# Minibinder mutations against the DNA-binding protein RdgB

Target, RdgB: MADERVPELVTDLEDQMAACLLSELPIERKKALALSKKVARHITDNWGGQLIYIPKNHLGQLSERDMQVYRDFDGRNHAALAKKYHLTVQQIYKIVKEVGRRERAKSQGDLFGDAADKPK

Starting binder: SPEDESLLKEIMKILFRVFIRLFTKLVKRYAEENGDEEKAEELLEKMIEAMEEVVEEAEEEDEDEDEEEEIMKLADAFLKVLRFVMKLLRKQ

A model of the two together, with the target as the first chain:
Amino acid sequence: MADERVPELVTDLEDQMAACLLSELPIERKKALALSKKVARHITDNWGGQLIYIPKNHLGQLSERDMQVYRDFDGRNHAALAKKYHLTVQQIYKIVKEVGRRERAKSQGDLFGDAADKPK
Amino acid sequence: SPEDESLLKEIMKILFRVFIRLFTKLVKRYAEENGDEEKAEELLEKMIEAMEEVVEEAEEEDEDEDEEEEIMKLADAFLKVLRFVMKLLRKQ
Repeated sequence: MADERVPELVTDLEDQMAACLLSELPIERKKALALSKKVARHITDNWGGQLIYIPKNHLGQLSERDMQVYRDFDGRNHAALAKKYHLTVQQIYKIVKEVGRRERAKSQGDLFGDAADKPK
Repeated sequence: SPEDESLLKEIMKILFRVFIRLFTKLVKRYAEENGDEEKAEELLEKMIEAMEEVVEEAEEEDEDEDEEEEIMKLADAFLKVLRFVMKLLRKQ
């Protein structure tokens, strides 16, 4: 498979959306096609040339917010945490995964002289 | 109107289903290229859960918003999850 075929898959998405809408709903063909094209175009416009710039924290540092999210996490409450902290579910997933990995590495790293925690 | 709300809900369900099919195709290609079907399945499950939670939150925010605005919120959620998946695929 070629490495990044997102535009090709999005082209299929437009056709798939239109076909499903027309077969499952009493919707006008013109409306179904327009909606499908609009959604697909929104995705391609924002994927290919308008990717957001995301500032990143230093990989070896954890924010106090991220630590609190991690302490509140019970294994299944991603959406509740997203709502509580005004973050997306993806952000919560990333925080829990990264903090968990860092905390395990910190326990191992103390034996190898890793950097100490840096609380604020 | 109730009829517009019912049609909107059906449109959202259909679009959600199509988005999940796309995720499934991407994750299956990942598994084929890397030979790690178990992790691919775990990734797919987490992506579906993330999409379901975003949709559930939108339903909680009341359905007074425009039909088009609700549909575009779903498209935005799909775009964010898709970008996350593509970043994971590039790191392999």

Every structure here is a model, and each gain, loss or tie is estimated by computation rather than measured.

## Helix 1 and the target's N-terminal helix

The first mutant combines L22F and Y30W. The binder's Leu22 packs against target Leu9, while Tyr30 has no stable partner. The result is a predicted gain, making this the current lead. In a shifted pose, Phe22 reaches both Leu9 and Leu13 of the target, and Trp30 grazes its Met1. The phenyl ring plausibly covers more hydrophobic surface, though the two mutations cannot be separated.

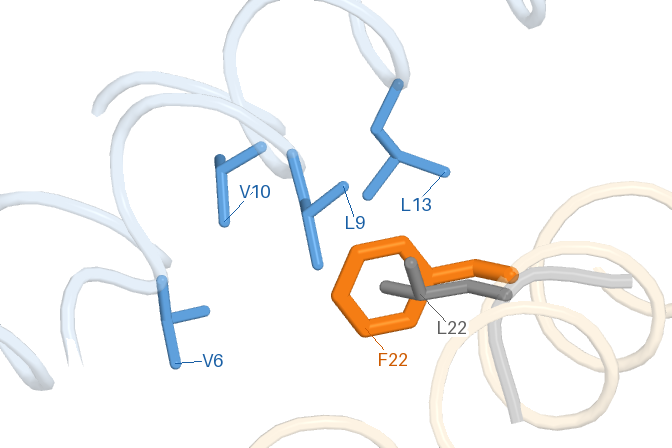
L22F near target Leu9 and Leu13, with the old side chain gray, the new one orange and target residues blue. Each close-up shows one of several predicted models, with close polar atoms joined by dashes; the text goes by what most predictions agree on, which may be fewer bonds.

Next come I14H, F19M, F22L and R83E. On the target, Ile14 touches Cys20, Leu21, Glu24 and Leu25; Phe19 touches Leu13, Met17 and Val39; Phe22 covers Leu9 and Leu13; and Arg83 hydrogen-bonds to the Asn46 backbone. This mutant scores far below the lead and has no reliable pose. Losing two aromatic rings, placing a polar histidine among leucines and reversing a charge could each contribute.

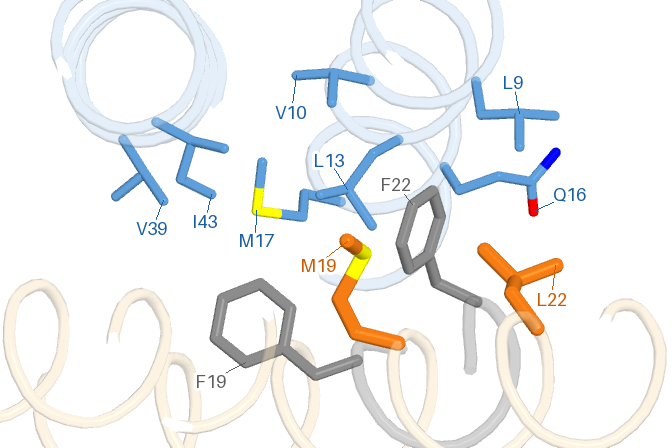
F22L and F19M overlaid on the lead's pose, near target Leu9, Leu13 and Met17.

## Helix 3 and the surface around target Asn46

R29M, L79I, M86R and R90L follow. Leu79 rests on target Ile43 and Asn46. The others make only glancing contact with the target: Arg29 with Met1 and Leu9, Met86 with Trp47 and Tyr53, and Arg90 with Tyr53. A predicted loss results. The binder shifts, Ile79 adds target His42, Arg86 skims Trp47, and Met29 and Leu90 find no lasting partner. Isoleucine's branched shape may suit this helix less well, but the cause is unresolved.

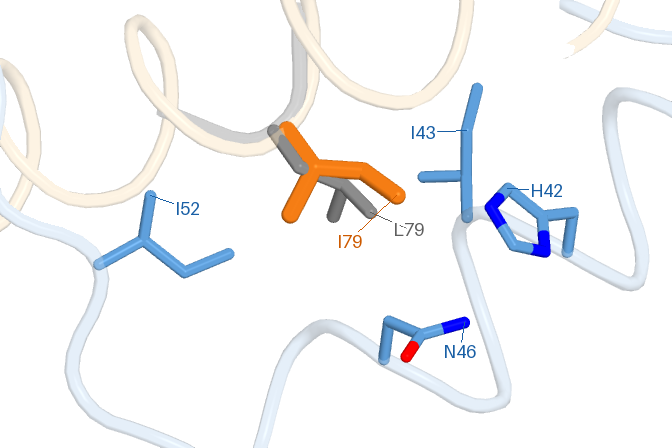
L79I among target His42, Ile43 and Asn46.

Another mutant carries R21K, L26V, E68S and M86I. Arg21 brushes target Gln16 and Cys20, Leu26 packs on target Met1, Glu68 forms a salt bridge with target Lys38, and Met86 lies at the interface's edge. The predicted loss is large, and the binder cannot be placed with confidence. Serine cannot keep the salt bridge, and valine and isoleucine, branched close to the backbone, may strain the helices.

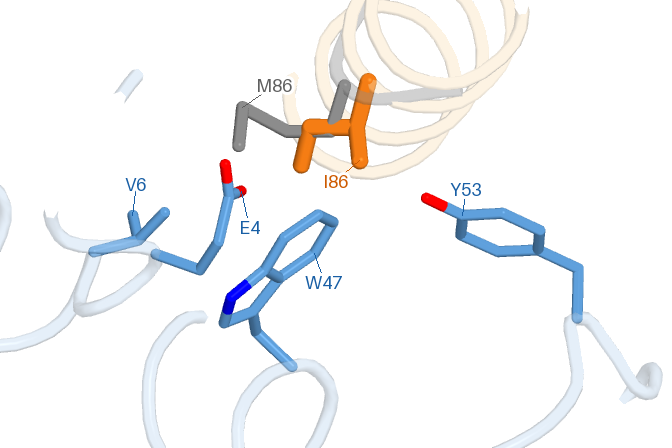
M86I overlaid on the lead's pose, near target Trp47 and Tyr53.

P2D, V18T, R83K and M86R are tried together. Pro2 is free of the target, Val18 sits against its Gln16, Met17 and Cys20, Arg83 bonds to its Asn46 backbone, and Met86 grazes its Trp47 and Tyr53. The mutant scores below the lead. The pose moves: Thr18 loses target Cys20, Lys83 loses the hydrogen bond, and Arg86 just reaches target Gln50 and Leu51. The missing bond and a hydroxyl on a largely nonpolar patch are likely costs.

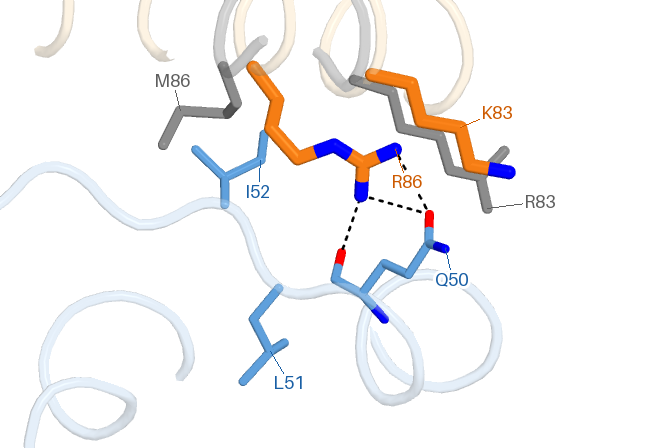
M86R and R83K near target Gln50, Leu51 and Ile52.

V18L and R83D revisit two of those sites, the valine beside target Met17 and the arginine bonded to target Asn46. The pair falls far below the lead, with no dependable pose. Leucine may crowd the space that valine fills, and aspartate cannot donate a hydrogen bond to a backbone carbonyl.

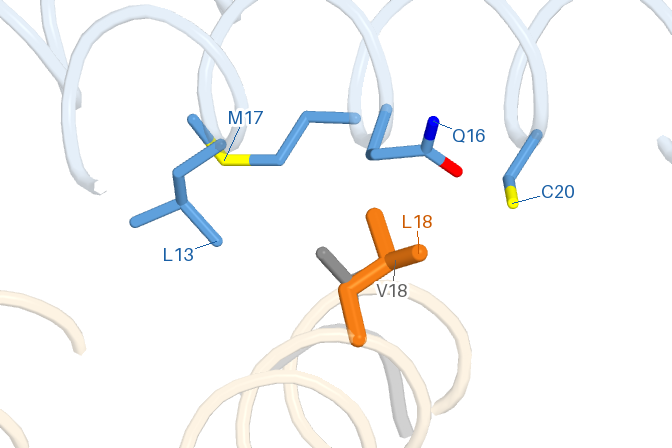
V18L overlaid on the lead's pose, near target Gln16, Met17 and Cys20.

## The rim and the patch around target Leu25

R29M returns with E41R. Arg29 only skims target Met1 and Leu9, and Glu41, on helix 2, lies off the interface. The score is about level, so the lead stays. Met29 now packs on target Arg5 and Leu9, while Arg41 remains unpaired. The binder's Met72 loses its contact with target Lys38, so small changes may be cancelling.

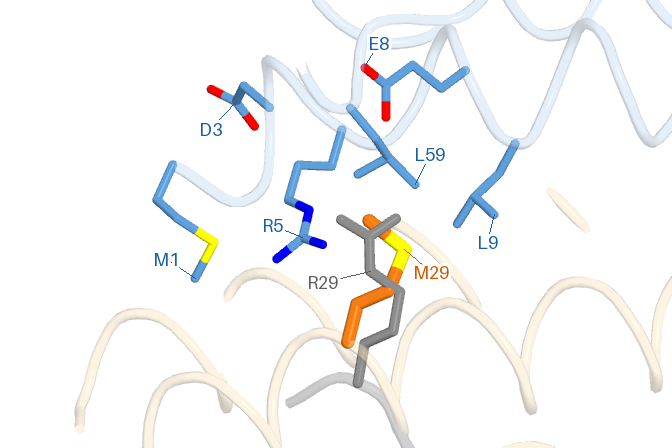
R29M near target Met1, Arg5 and Leu9.

The next set is E10R, R21N, K28Q and A75V. Glu10 leans on target Leu25, Arg21 brushes target Gln16 and Cys20, Lys28 has no partner, and Ala75 hardly reaches target Val39, His42 and Ile43. A large predicted gain makes this the current lead.

Arg10 keeps its Leu25 contact and hydrogen-bonds to the backbone of target Glu24. Asn21 bonds to target Gln16, and Val75 packs on target Val39. As the pose adjusts, Phe22 adds target Val10 and Ile43. Valine probably fills a gap, and arginine may suit the acidic Glu24 neighborhood better than glutamate, though no mutation is tested alone.

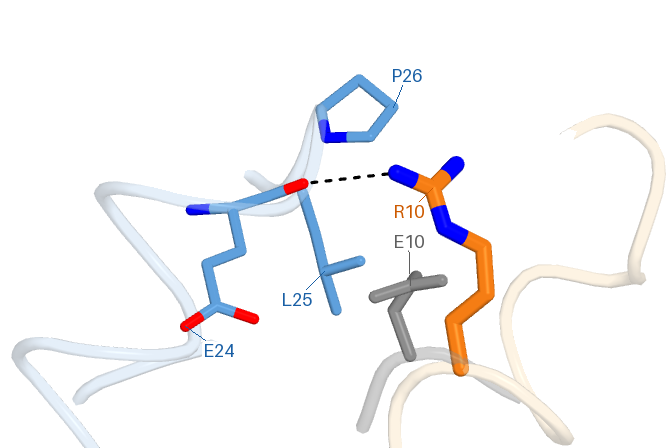
E10R beside target Glu24, Leu25 and Pro26.

I14M is paired with R90L. Ile14 nestles among target Cys20, Leu21, Glu24 and Leu25, whereas Arg90 now holds nothing. The outcome is a large predicted loss. Met14 retains only Cys20, and Leu90 stays out of contact. Position 14 is the likelier cause: a flexible, unbranched chain seems a poor substitute for isoleucine's compact bulk.

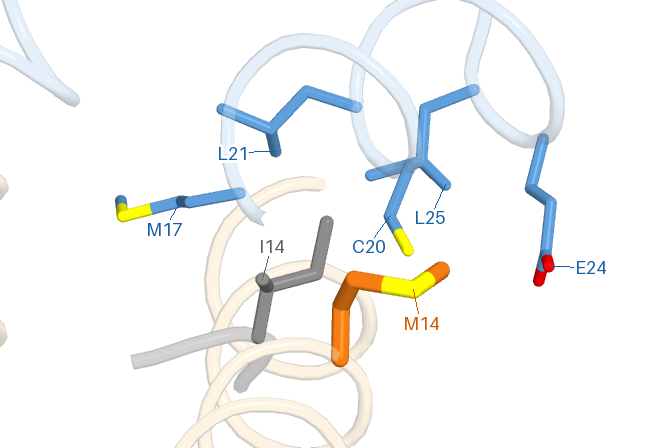
I14M near target Cys20, Leu21, Glu24 and Leu25.

M12L and A50M alter residues with no steady hold on the target. The prediction is essentially unchanged, and neither is kept. Although the pose shifts, both new side chains remain off the interface, which probably explains the tie.

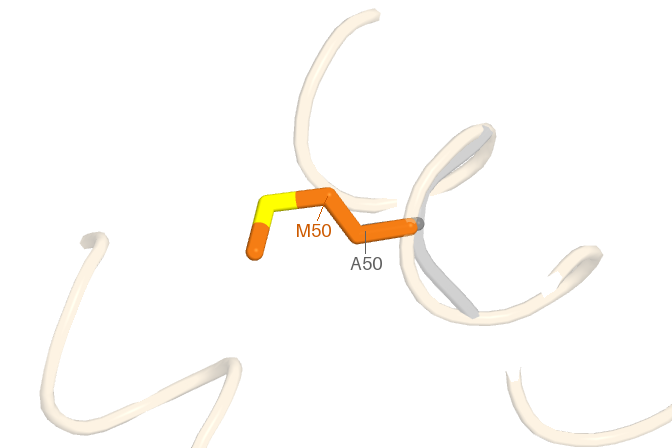
A50M, with no target residue close enough to draw.

R29M and M86R now appear as a pair. In the current lead, Arg29 packs on target Leu9 and Met86 has no stable contact. This mutant scores above the lead and replaces it. With the binder repositioned, Met29 packs on target Ala2 and Arg5, and Arg86 forms a salt bridge with target Asp3. Trp30 also bonds to that aspartate and packs on target Trp47, while Arg83 regains the target's Asn46 backbone.

Both mutations appeared earlier without a gain, even together. Their value apparently depends on the accompanying mutations and on a pose that brings Asp3 within reach.

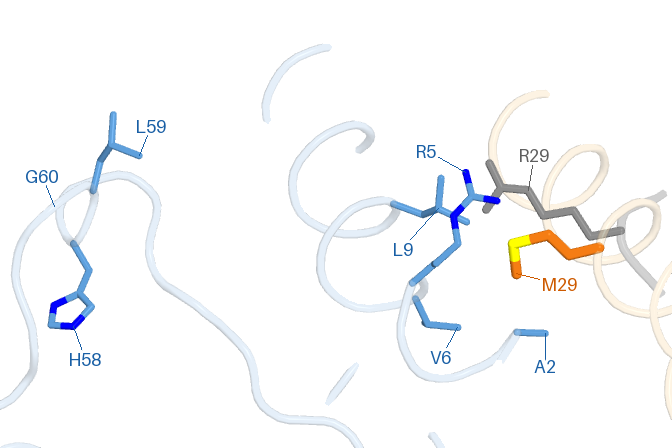
R29M near target Ala2, Arg5 and Leu9.

## The hydrophobic center and its neighbors

I14Y, R17M, V18T and F22Y all fall on helix 1. Ile14 occupies the target's Leu21 and Leu25 patch, Arg17 pairs with its Glu24, Val18 meets its Gln16 and Met17, and Phe22 contacts its Leu9, Val10, Leu13, Ile43 and Trp47. The score drops far below the lead's, and no trustworthy pose emerges. The mutations remove a salt bridge and put hydroxyl groups at mostly nonpolar sites, where burying them is probably costly.

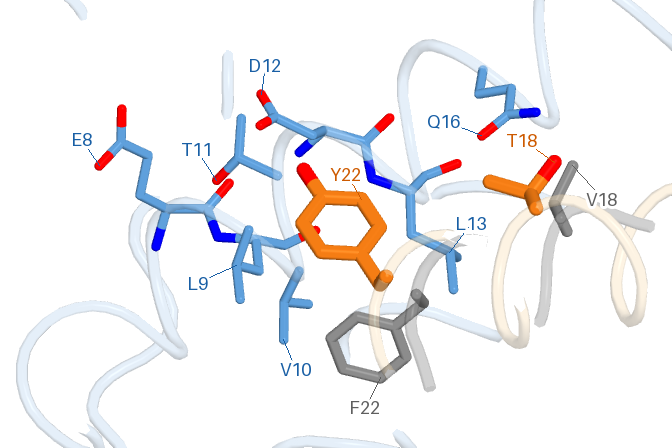
F22Y and V18T overlaid on the lead's pose, near target Leu9, Leu13 and Gln16.

The following mutant has L15V, V18T, F22M and D76S. Leu15 and Val18 both touch target Met17, Phe22 fills the hydrophobic center, and Asp76 packs on and hydrogen-bonds to target His42. It brings a large predicted loss. In the shifted pose, Val15 and Thr18 keep their partners and Ser76 keeps only the hydrogen bond. Met22 reaches just target Leu9 and Leu13, suggesting that the ring is needed to span this site.

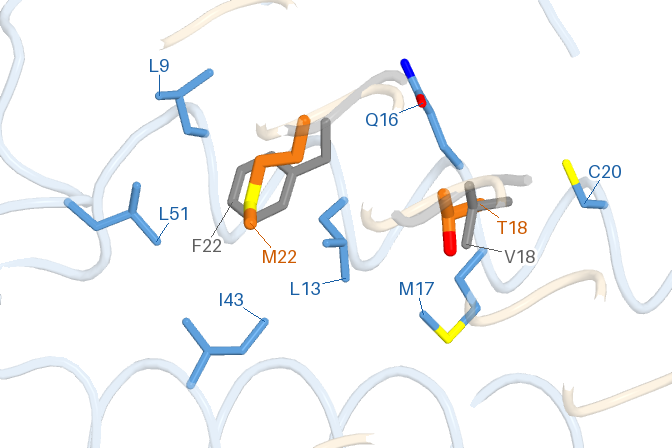
F22M and V18T near target Leu9, Leu13, Gln16 and Met17.

I11V, E33R, M72Y and R83Y are spread more widely. On the target, Ile11 bridges Leu21 and Leu35, Glu33 grazes Met1 and Ala2, Met72 lies across Lys38, Val39 and His42, and Arg83 holds the Asn46 backbone. This mutant scores far below the lead. Val11 makes only faint contacts, Tyr72 keeps only target Lys38, Tyr83 gives up the hydrogen bond, and Trp30 loses target Asp3 and Trp47. Valine seems too short, and tyrosine too rigid to follow methionine's path.

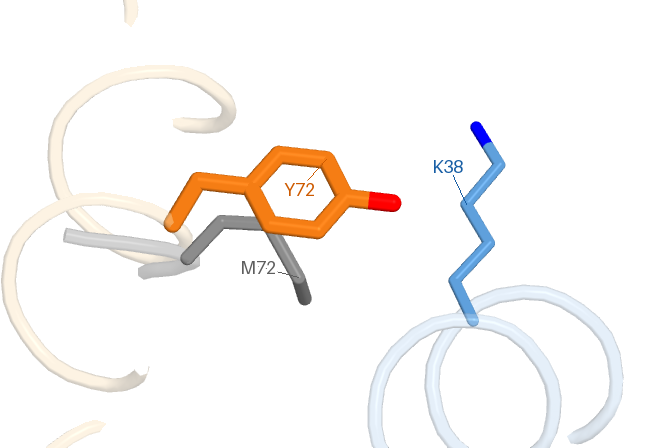
M72Y beside target Lys38.

L7F, I11L, I14V and R83K are chemically milder. Leu7 touches target Leu25, Ile11 and Ile14 flank target Leu21, and Arg83 bonds to target Asn46. A predicted loss follows. Phe7 adds target Pro26 and Ile27, Leu11 adds Leu25, and Lys83 keeps the bond. However, Val14 no longer reaches Leu25, and the binder's Ile71 loses target Leu35. Extra contacts at the edge may not repay looser packing further in.

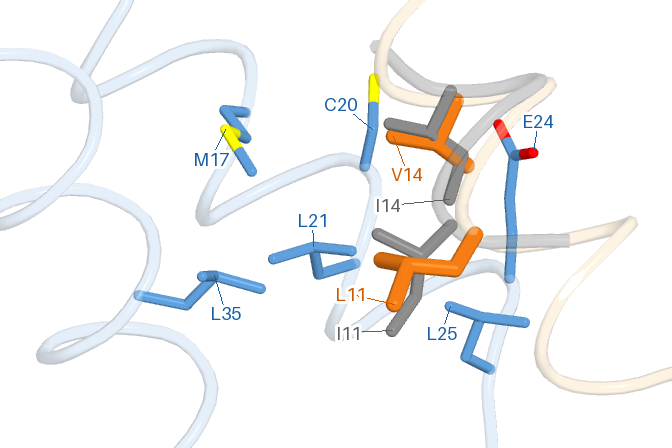
I14V and I11L near target Cys20, Leu21, Leu25 and Leu35.

L26M comes with L79I. Leu26 packs on target Leu9 and Trp47, while Leu79 now only grazes target Ile43 and Asn46. The mutant scores below the lead. Met26 adds target Val6, and Ile79 packs on His42, Ile43 and Asn46, but Phe22 loses target Ile43 and Ile11 loses target Leu35. The new side chains may be displacing more useful contacts.

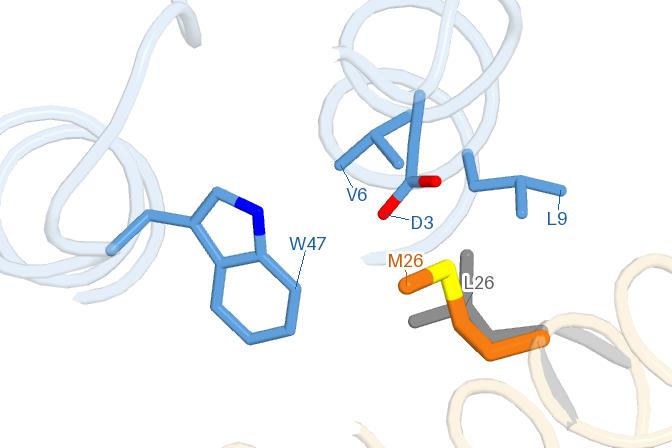
L26M near target Val6, Leu9 and Trp47.

## What the predictions favor against RdgB

The best design carries E10R, R21N, L22F, K28Q, R29M, Y30W, A75V and M86R. It scores far above the start, with a confidently modelled interface.

Final binder: SPEDESLLKRIMKILFRVFINFFTKLVQMWAEENGDEEKAEELLEKMIEAMEEVVEEAEEEDEDEDEEEEIMKLVDAFLKVLRFVRKLLRKQ

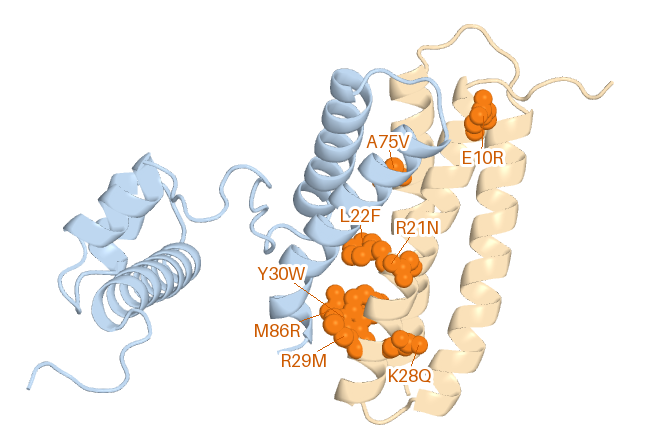
The final complex, with the target pale blue, the binder pale orange and side chains changed from the start as orange spheres.

The predictions favor a hydrophobic center built from binder helices 1 and 3. Phe19 and Phe22 cover target Leu13 and Ile43, with Leu26 and Trp30 against target Trp47. Branched nonpolar side chains suit positions 11, 14 and 18, along the target's Met17 to Leu25 stretch, and Met72 and Val75 cover target Val39.

Around this center, the models favor matched polar partners. The binder's Arg10 and Arg17 engage target Glu24, Asn21 meets Gln16, Glu67 and Glu68 pair with Lys31 and Lys38, Asp76 meets His42, Arg83 holds the Asn46 backbone, and Arg86 reaches Asp3.

The predictions argue against replacing Ile14 or Phe22, adding hydroxyls at nonpolar sites, or putting an acid at 83 or isoleucine at 79. Most of this evidence comes from combined mutations, so each single preference is an inference.